# Designing a minibinder for aspartate 1-decarboxylase

The target is aspartate 1-decarboxylase from Actinomycetes.

Target sequence: MMTGKIHRATITGADLHYVGSVTVDADLLDAADILPGEAVDIVDVTNGARLTTYTIPAERGSGELQINGAAAHLVHKGDIVILIAYGELDDVHARTYTPHVVFVDENNAIIETSDEPGQVPDNATGLVSSGQPFADYRSGYNSSESETTK

Starting binder sequence: GEIELMEAEYRYRIRKIQKLIRLLYQRVRENEAIARDPRYSRERQRESYENAQYLRALARYNERALAALIRQYERDLAAALAAQ

In silico complex, binder last:
């Protein structure tokens, strides 16, 4: 079952030599109900390429959408893409679940979402309520050591 | 009722994060196995080692998010019961 979608976002970078993944503004991930590390399908509207990879959260509000690894041969900066997440819901929850579709502008800023009205407190949906900055995880793969601040 | 729906939505999110954490650690193990396997090229072994480190960081991030989510659920449930 499709659980979330980021519709017609713009690729902001491509890095052939980085670990296979897609780096995505964490605000977009939250709005689409996509967890950091969750697998997504990427459909390139510009050239028709299709692939599956894992999400990495980027700085909130950055509009970042970067394709990493070998997929950078297929998906290029400036391409228009759709990111699609799938999940399994039990029969009870499936009756009330609406997929989270996120529409963005040319800067990948959120224009509109198709969310269910306030059935779950917004601070319970993952990244925003923990107080833990997502930057901690970026320090673990290719950057110089960095410190999480409050 | 309202409490039942709130619990169902929290249960969905908790189970989703728990499943993801298990999957991420499974993929860490798969990548670590490739990283140590001399049948793969040195470049492939290094890529897999880096993938494993990255996947582990994502798993730990989600573990913290899960703990926070569980605490929020407990607070919201207690508040809802107190208002009855």
């Amino acid at each position: 079952m499709m659980t979330g979608k980021i519709h017609r976002a713009t690729i902001t970078g491509a890095d052939l030599h980085y670990v296979g993944s897609v780096t995505v503004d964490a605000d977009l991930l939250d709005a689409a109900d996509i967890l950091p590390g969750e697998a997504v399908d990427i459909v390139d509207v510009t050239n028709g390429a299709r692939l599956t990879t894992y999400t990495i959260p980027a700085e909130r509000g950055s509009g970042e959408l970067q394709i990493n690894g070998a997929a950078a041969h297929l998906v290029h900066k400036g391409d228009i893409v759709i990111l699609i997440a799938y999940g399994e819901l039990d029969d009870v929850h499936a009756r009330t679940y609406t997929p989270h579709v996120v529409f963005v502008d040319e800067n990948n800023a959120i224009i509109e979402t198709s969310d269910e009205p306030g059935q779950v407190p917004d601070n319970a949906t993952g990244l925003v309520s923990s107080g833990q900055p997502f930057a901690d995880y970026r320090s673990g793969y290719n950057s110089s050591e960095s410190e999480t601040t409050k | 009722g309202e409490i039942e729906l709130m619990e169902a939505e929290y249960r969905y999110r908790i189970r989703k994060i728990q499943k993801l954490i298990r999957l991420l650690y499974q993929r860490v193990r798969e990548n670590e196995a490739i990283a140590r396997d001399p049948r793969y090229s040195r470049e492939r072994q290094r890529e897999s080692y880096e993938n494993a480190q990255y996947l582990r960081a994502l798993a730990r991030y989600n573990e913290r998010a899960l703990a926070a989510l569980i605490r929020q659920y407990e607070r919201d449930l207690a508040a809802a019961l107190a208002a009855q």

All structures and binding outcomes here are computed predictions, not measurements.

## 1. Y12→N

The Y12→N variant is predicted to underperform the reference, meaning the best design so far, here the starting binder. Y12, in the binder's first helix, rests against target L89, H93 and Y97. Asparagine hydrogen-bonds to H93 but loses Y97, and the binder shifts. The new bond apparently cannot replace the ring's broad surface.

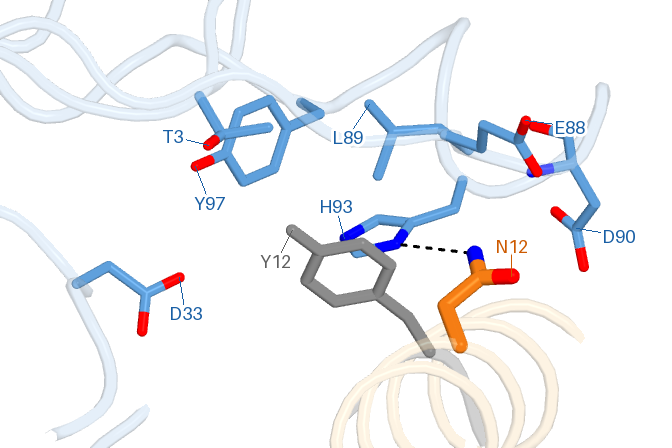
Y12→N near target L89, H93 and Y97, with the old side chain gray, the new one orange and target residues blue. In every panel, a dashed line is a polar contact in that particular model; the discussion ignores those that don't recur across predictions.

## 2. E47→Q

Note that E47→Q is expected to weaken the complex. Neither side chain touches the target consistently from this second-helix position, so local contacts offer no explanation. Elsewhere the binder resettles, gaining some contacts but losing salt bridges from K16 to target D33 and K19 to target E88.

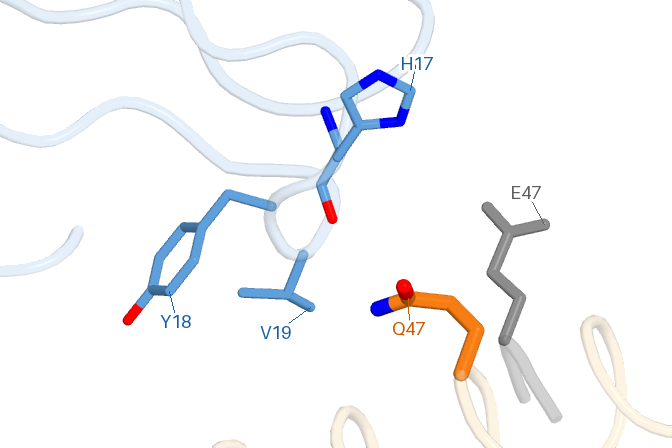
E47→Q with target H17, Y18 and V19.

## 3. R13→L

R13→L likely makes the binder looser. In the first helix, R13 forms a salt bridge with target D33 and leans on target V120. Leucine only grazes target G118 through P121, and losing the charge pair plausibly contributes.

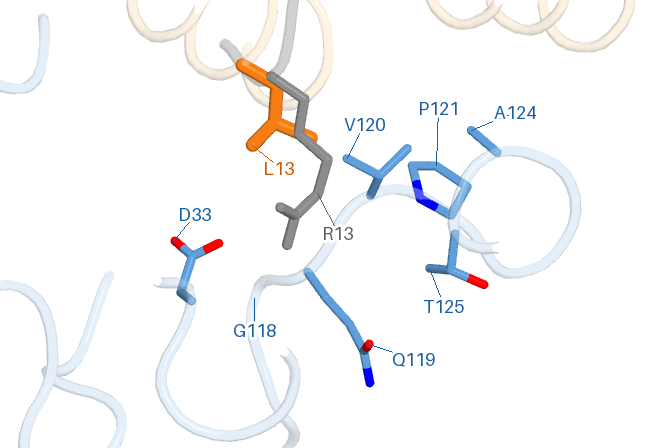
R13→L with target D33 and G118 through P121.

## 4. N62→Y

The N62→Y variant's predicted binding outperforms the reference. From the second helix, N62 hydrogen-bonds to the backbone of target P36. Tyrosine preserves that bond and also reaches target L35, probably helping by covering a hydrophobic side chain.

The binder also moves, bringing its E9 to target H93 and its R11 to target D90. Both contacts arose in the weaker E47→Q and R13→L variants too, so they do not ensure a gain. N62→Y is carried forward.

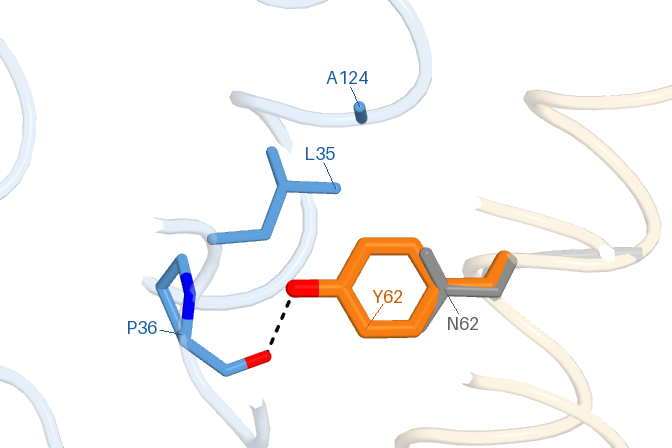
N62→Y with target L35, P36 and A124, the old binder overlaid on the new pose.

## 5. L5→G and Y54→M

Together, L5→G and Y54→M are expected to weaken the complex. Binder L5 meets target V92 and H93, whereas glycine scarcely reaches V92. In the second helix, binder Y54 lies against target F134, Y137 and R138, and methionine retains none of them. Either loss of packing could matter, as could glycine's tendency to destabilize helices.

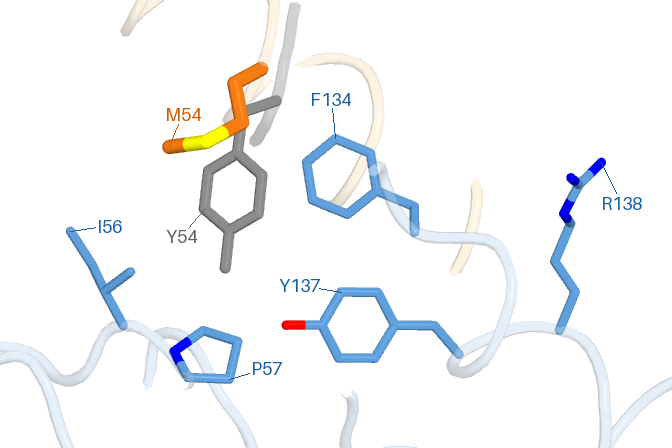
Y54→M with target F134, Y137 and R138.

## 6. L20→D and Y54→R

L20→D with Y54→R likely makes the binder much looser. The variant cannot be placed reliably, so its contacts are unknown. In the reference, first-helix L20 covers target L35, G37 and E38. Aspartate would bring negative charge near E38, while arginine at binder position 54 would approach target R138. Both are plausible liabilities.

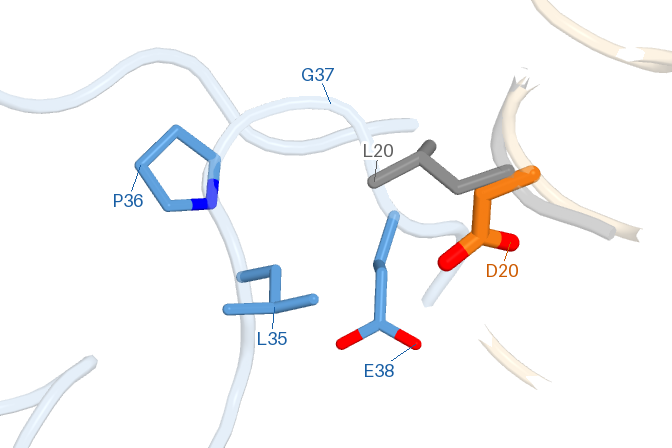
L20→D overlaid on the reference pose, with target L35 through E38.

## 7. R27→V and A65→L

The variant carrying R27→V and A65→L is predicted to underperform the reference. Binder R27, in the first helix, hydrogen-bonds to the backbone of target G37 and contacts target Y54; valine does neither. In the second helix, leucine at 65 keeps alanine's contact with target A124 and adds V128. The loss at 27 may outweigh that addition, but the pair cannot be separated.

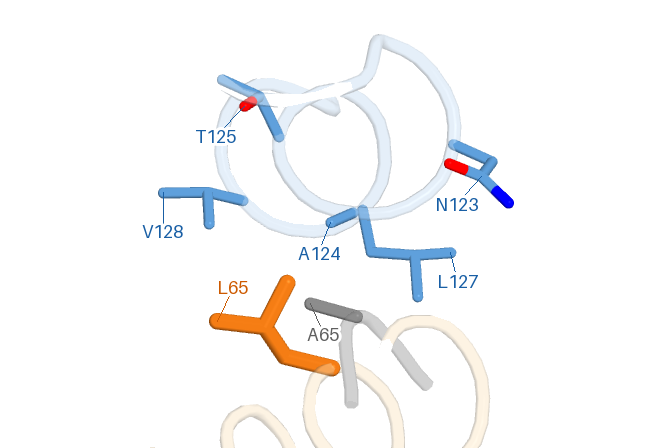
A65→L with target A124 and V128.

## 8. L20→F and Y54→N

Combining L20→F and Y54→N is expected to weaken the complex greatly, and no dependable binding arrangement emerges. Phenylalanine might crowd the space leucine fills beside target L35, G37 and E38, while asparagine offers little surface to target F134 and Y137. Either mutation could be responsible.

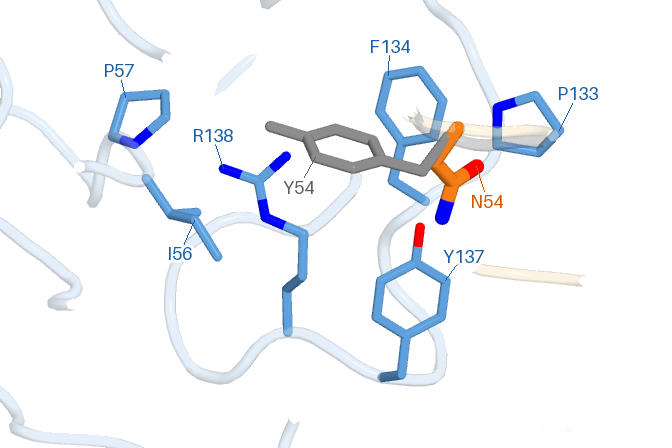
Y54→N overlaid on the reference pose, with target F134, Y137 and R138.

## 9. R64→K

R64→K likely leaves the binder neither tighter nor looser. Neither residue makes lasting target contact from this second-helix position, and the charge is conserved, which fits the neutral result. The reference keeps R64.

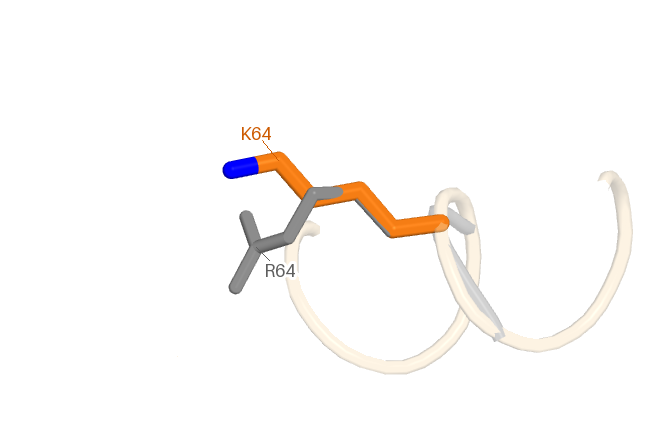
R64→K, the old binder overlaid on the new pose, with no target residue near enough to draw.

## 10. A8→H

The A8→H variant's predicted binding falls below the reference. First-helix A8 sits against target D90. Histidine adds a hydrogen bond to D90 and reaches target V92, but binder R11 loses its salt bridge to D90 and binder L5 leaves target H93. The larger side chain seems to gain contacts at its neighbors' expense.

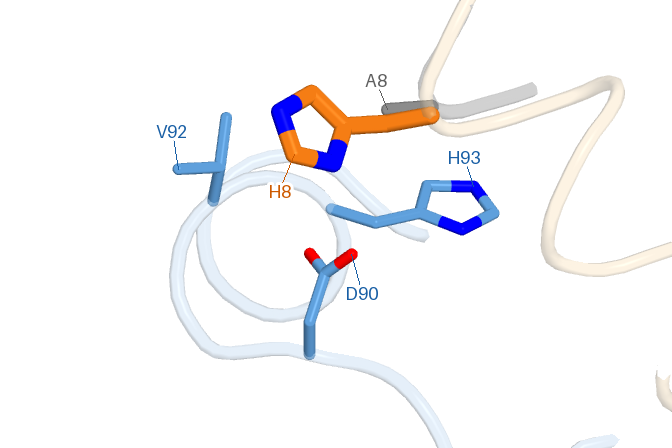
A8→H with target D90, V92 and H93, the old binder overlaid on the new pose.

## 11. R13→W

Note that R13→W is expected to weaken the complex. Tryptophan touches target D33, Q119 and V120 and hydrogen-bonds to the Q119 backbone, but gives up arginine's salt bridge to D33. Since leucine also fared worse, positive charge may matter more here than surface area.

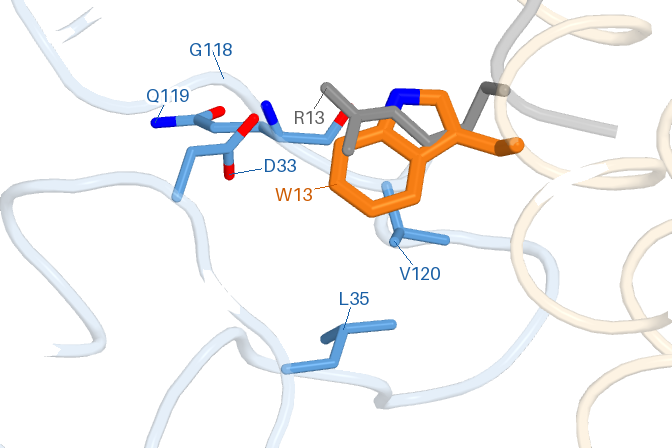
R13→W with target D33, Q119 and V120.

## 12. K16→P and R27→H

K16→P with R27→H likely makes the binder far looser, leaving its placement uncertain. Binder K16 hydrogen-bonds to the backbone of target D33, touches L35 and forms a salt bridge with E38. Proline can supply neither polar interaction and may kink the first helix. Histidine also lacks R27's reach toward target G37, so both could contribute.

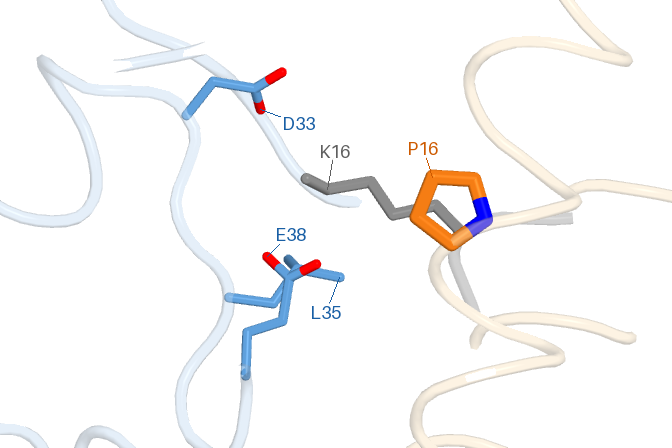
K16→P overlaid on the reference pose, with target D33, L35 and E38.

## 13. R27→E

The R27→E variant is predicted to underperform the reference by a wide margin. Glutamate still touches target Y54 but cannot donate arginine's hydrogen bond to the target G37 backbone. Reversing the charge near target E38 may add to the cost.

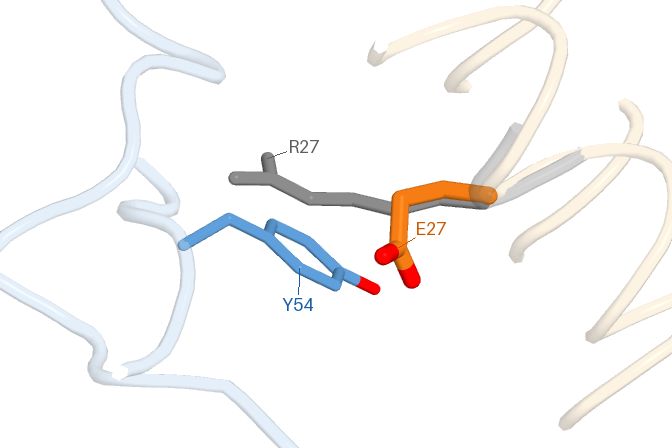
R27→E with target Y54, the old binder overlaid on the new pose.

## 14. K16→R and R27→K

Together, K16→R and R27→K are expected to strengthen the complex. Arginine at 16 retains lysine's contacts and adds a salt bridge to target D33 alongside the one to E38, a span suited to its broad guanidinium group. Lysine at 27 has no persistent contact here, suggesting that the G37 hydrogen bond is dispensable in this combination and that positive charge may matter more. Neither mutation is tested alone, and both enter the reference.

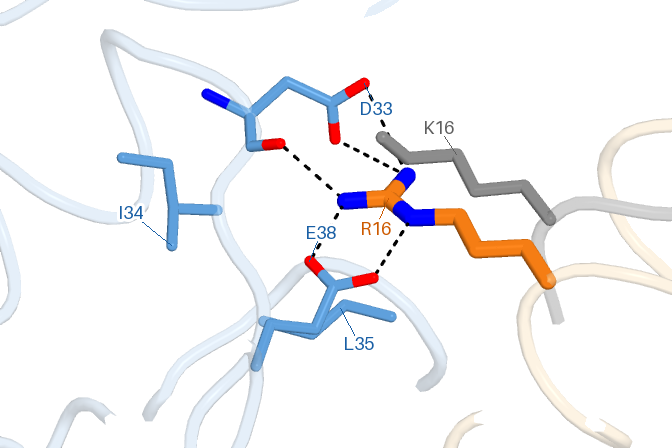
K16→R with target D33, L35 and E38.

## 15. I17→L and E47→Q

I17→L with E47→Q likely makes the binder tighter. At first-helix position 17, both side chains merely brush target L35. Binder E47 now skims target H17, and glutamine settles against target Y18 as the binder moves. E47→Q fared worse alone on the starting design, so its value may depend on context, or I17→L may supply the gain. Both are kept.

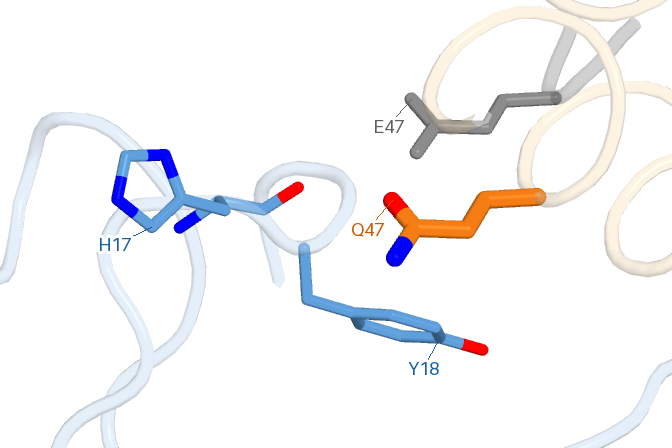
E47→Q with target H17 and Y18.

## 16. R13→K, R44→Y and S48→H

The variant with R13→K, R44→Y and S48→H is predicted to outperform the reference. Binder R13 no longer has a stable partner, and lysine keeps its charge while meeting target Y141. In the second helix, position 44 trades faint contact with target H17 and V19 for faint contact with H17 and Y18. Histidine at 48 rests on target V19, which serine hardly reached. The added packing may explain the gain, though no mutation can be singled out. All three are carried forward.

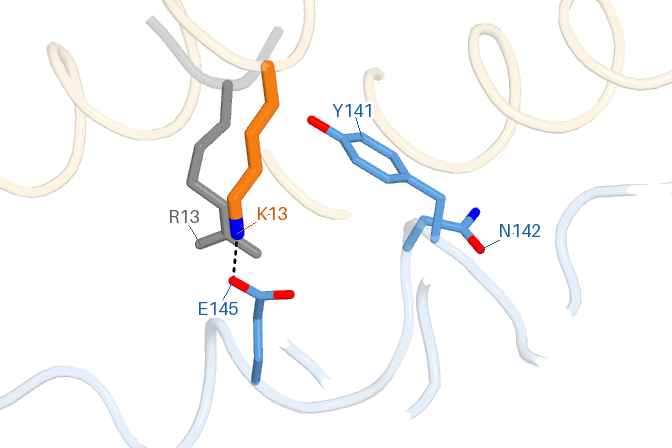
R13→K with target Y141, N142 and E145.

## 17. E2→Q, L20→E and Y44→W

E2→Q, L20→E and Y44→W together are expected to weaken the complex. Binder position 2 stays out of contact, and tryptophan at 44 meets target Y18 more fully. Glutamate at 20 hydrogen-bonds to the target E38 backbone, but loses target L35 and puts its negative charge beside E38's. That exchange is the likeliest cost, though it is not isolated. The reference stands.

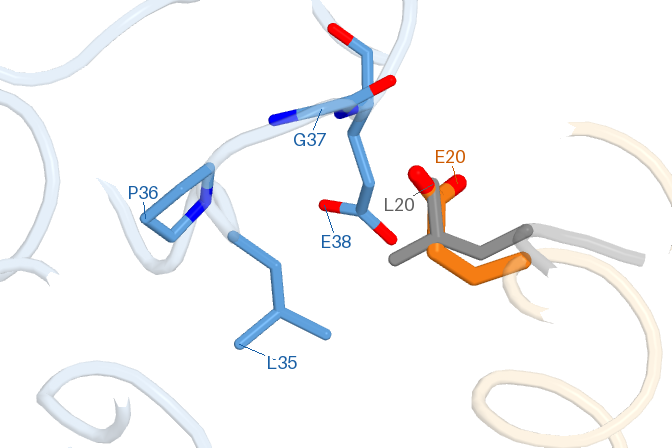
L20→E with target L35 through E38.

## What the predictions favor

The best design is variant 16, predicted to bind far better than the start, with a confidently modelled interface. It carries R13→K, K16→R, I17→L, R27→K, R44→Y, E47→Q, S48→H and N62→Y.

Final binder sequence: GEIELMEAEYRYKIRRLQKLIRLLYQKVRENEAIARDPRYSREYQRQHYENAQYLRALARYYERALAALIRQYERDLAAALAAQ

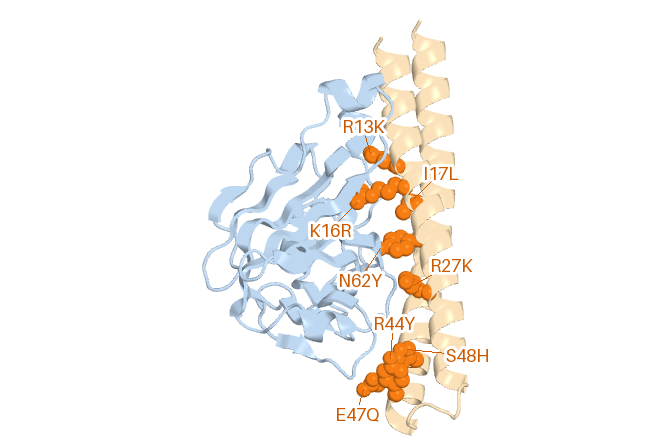
The final complex, with the target pale blue, the binder pale orange and mutated side chains as orange spheres.

The predictions favor positive side chains facing the target's acidic residues: binder R16 at D33 and E38, and binder R11 and R15 at D90. They also favor keeping binder positions 13 and 27 positive, with lysines that finally lie against target Y141 and Y54, respectively.

The target's L35–E38 stretch suits binder L20 for hydrophobic cover and Y62 for a hydrogen bond to the P36 backbone. Binder Y12 supplies an aromatic face to target L89 and H93, while Q47 and H48 meet target Y18 and V19. Binder Y54 is worth keeping provisionally: every replacement fared worse, but always with another mutation, and it is not among the final contacts.

The predictions argue against acidic side chains at binder positions 20 and 27, proline or glycine in the contacting helix, and added bulk at position 8. They also caution against trading a salt bridge or an aromatic surface for a new hydrogen bond.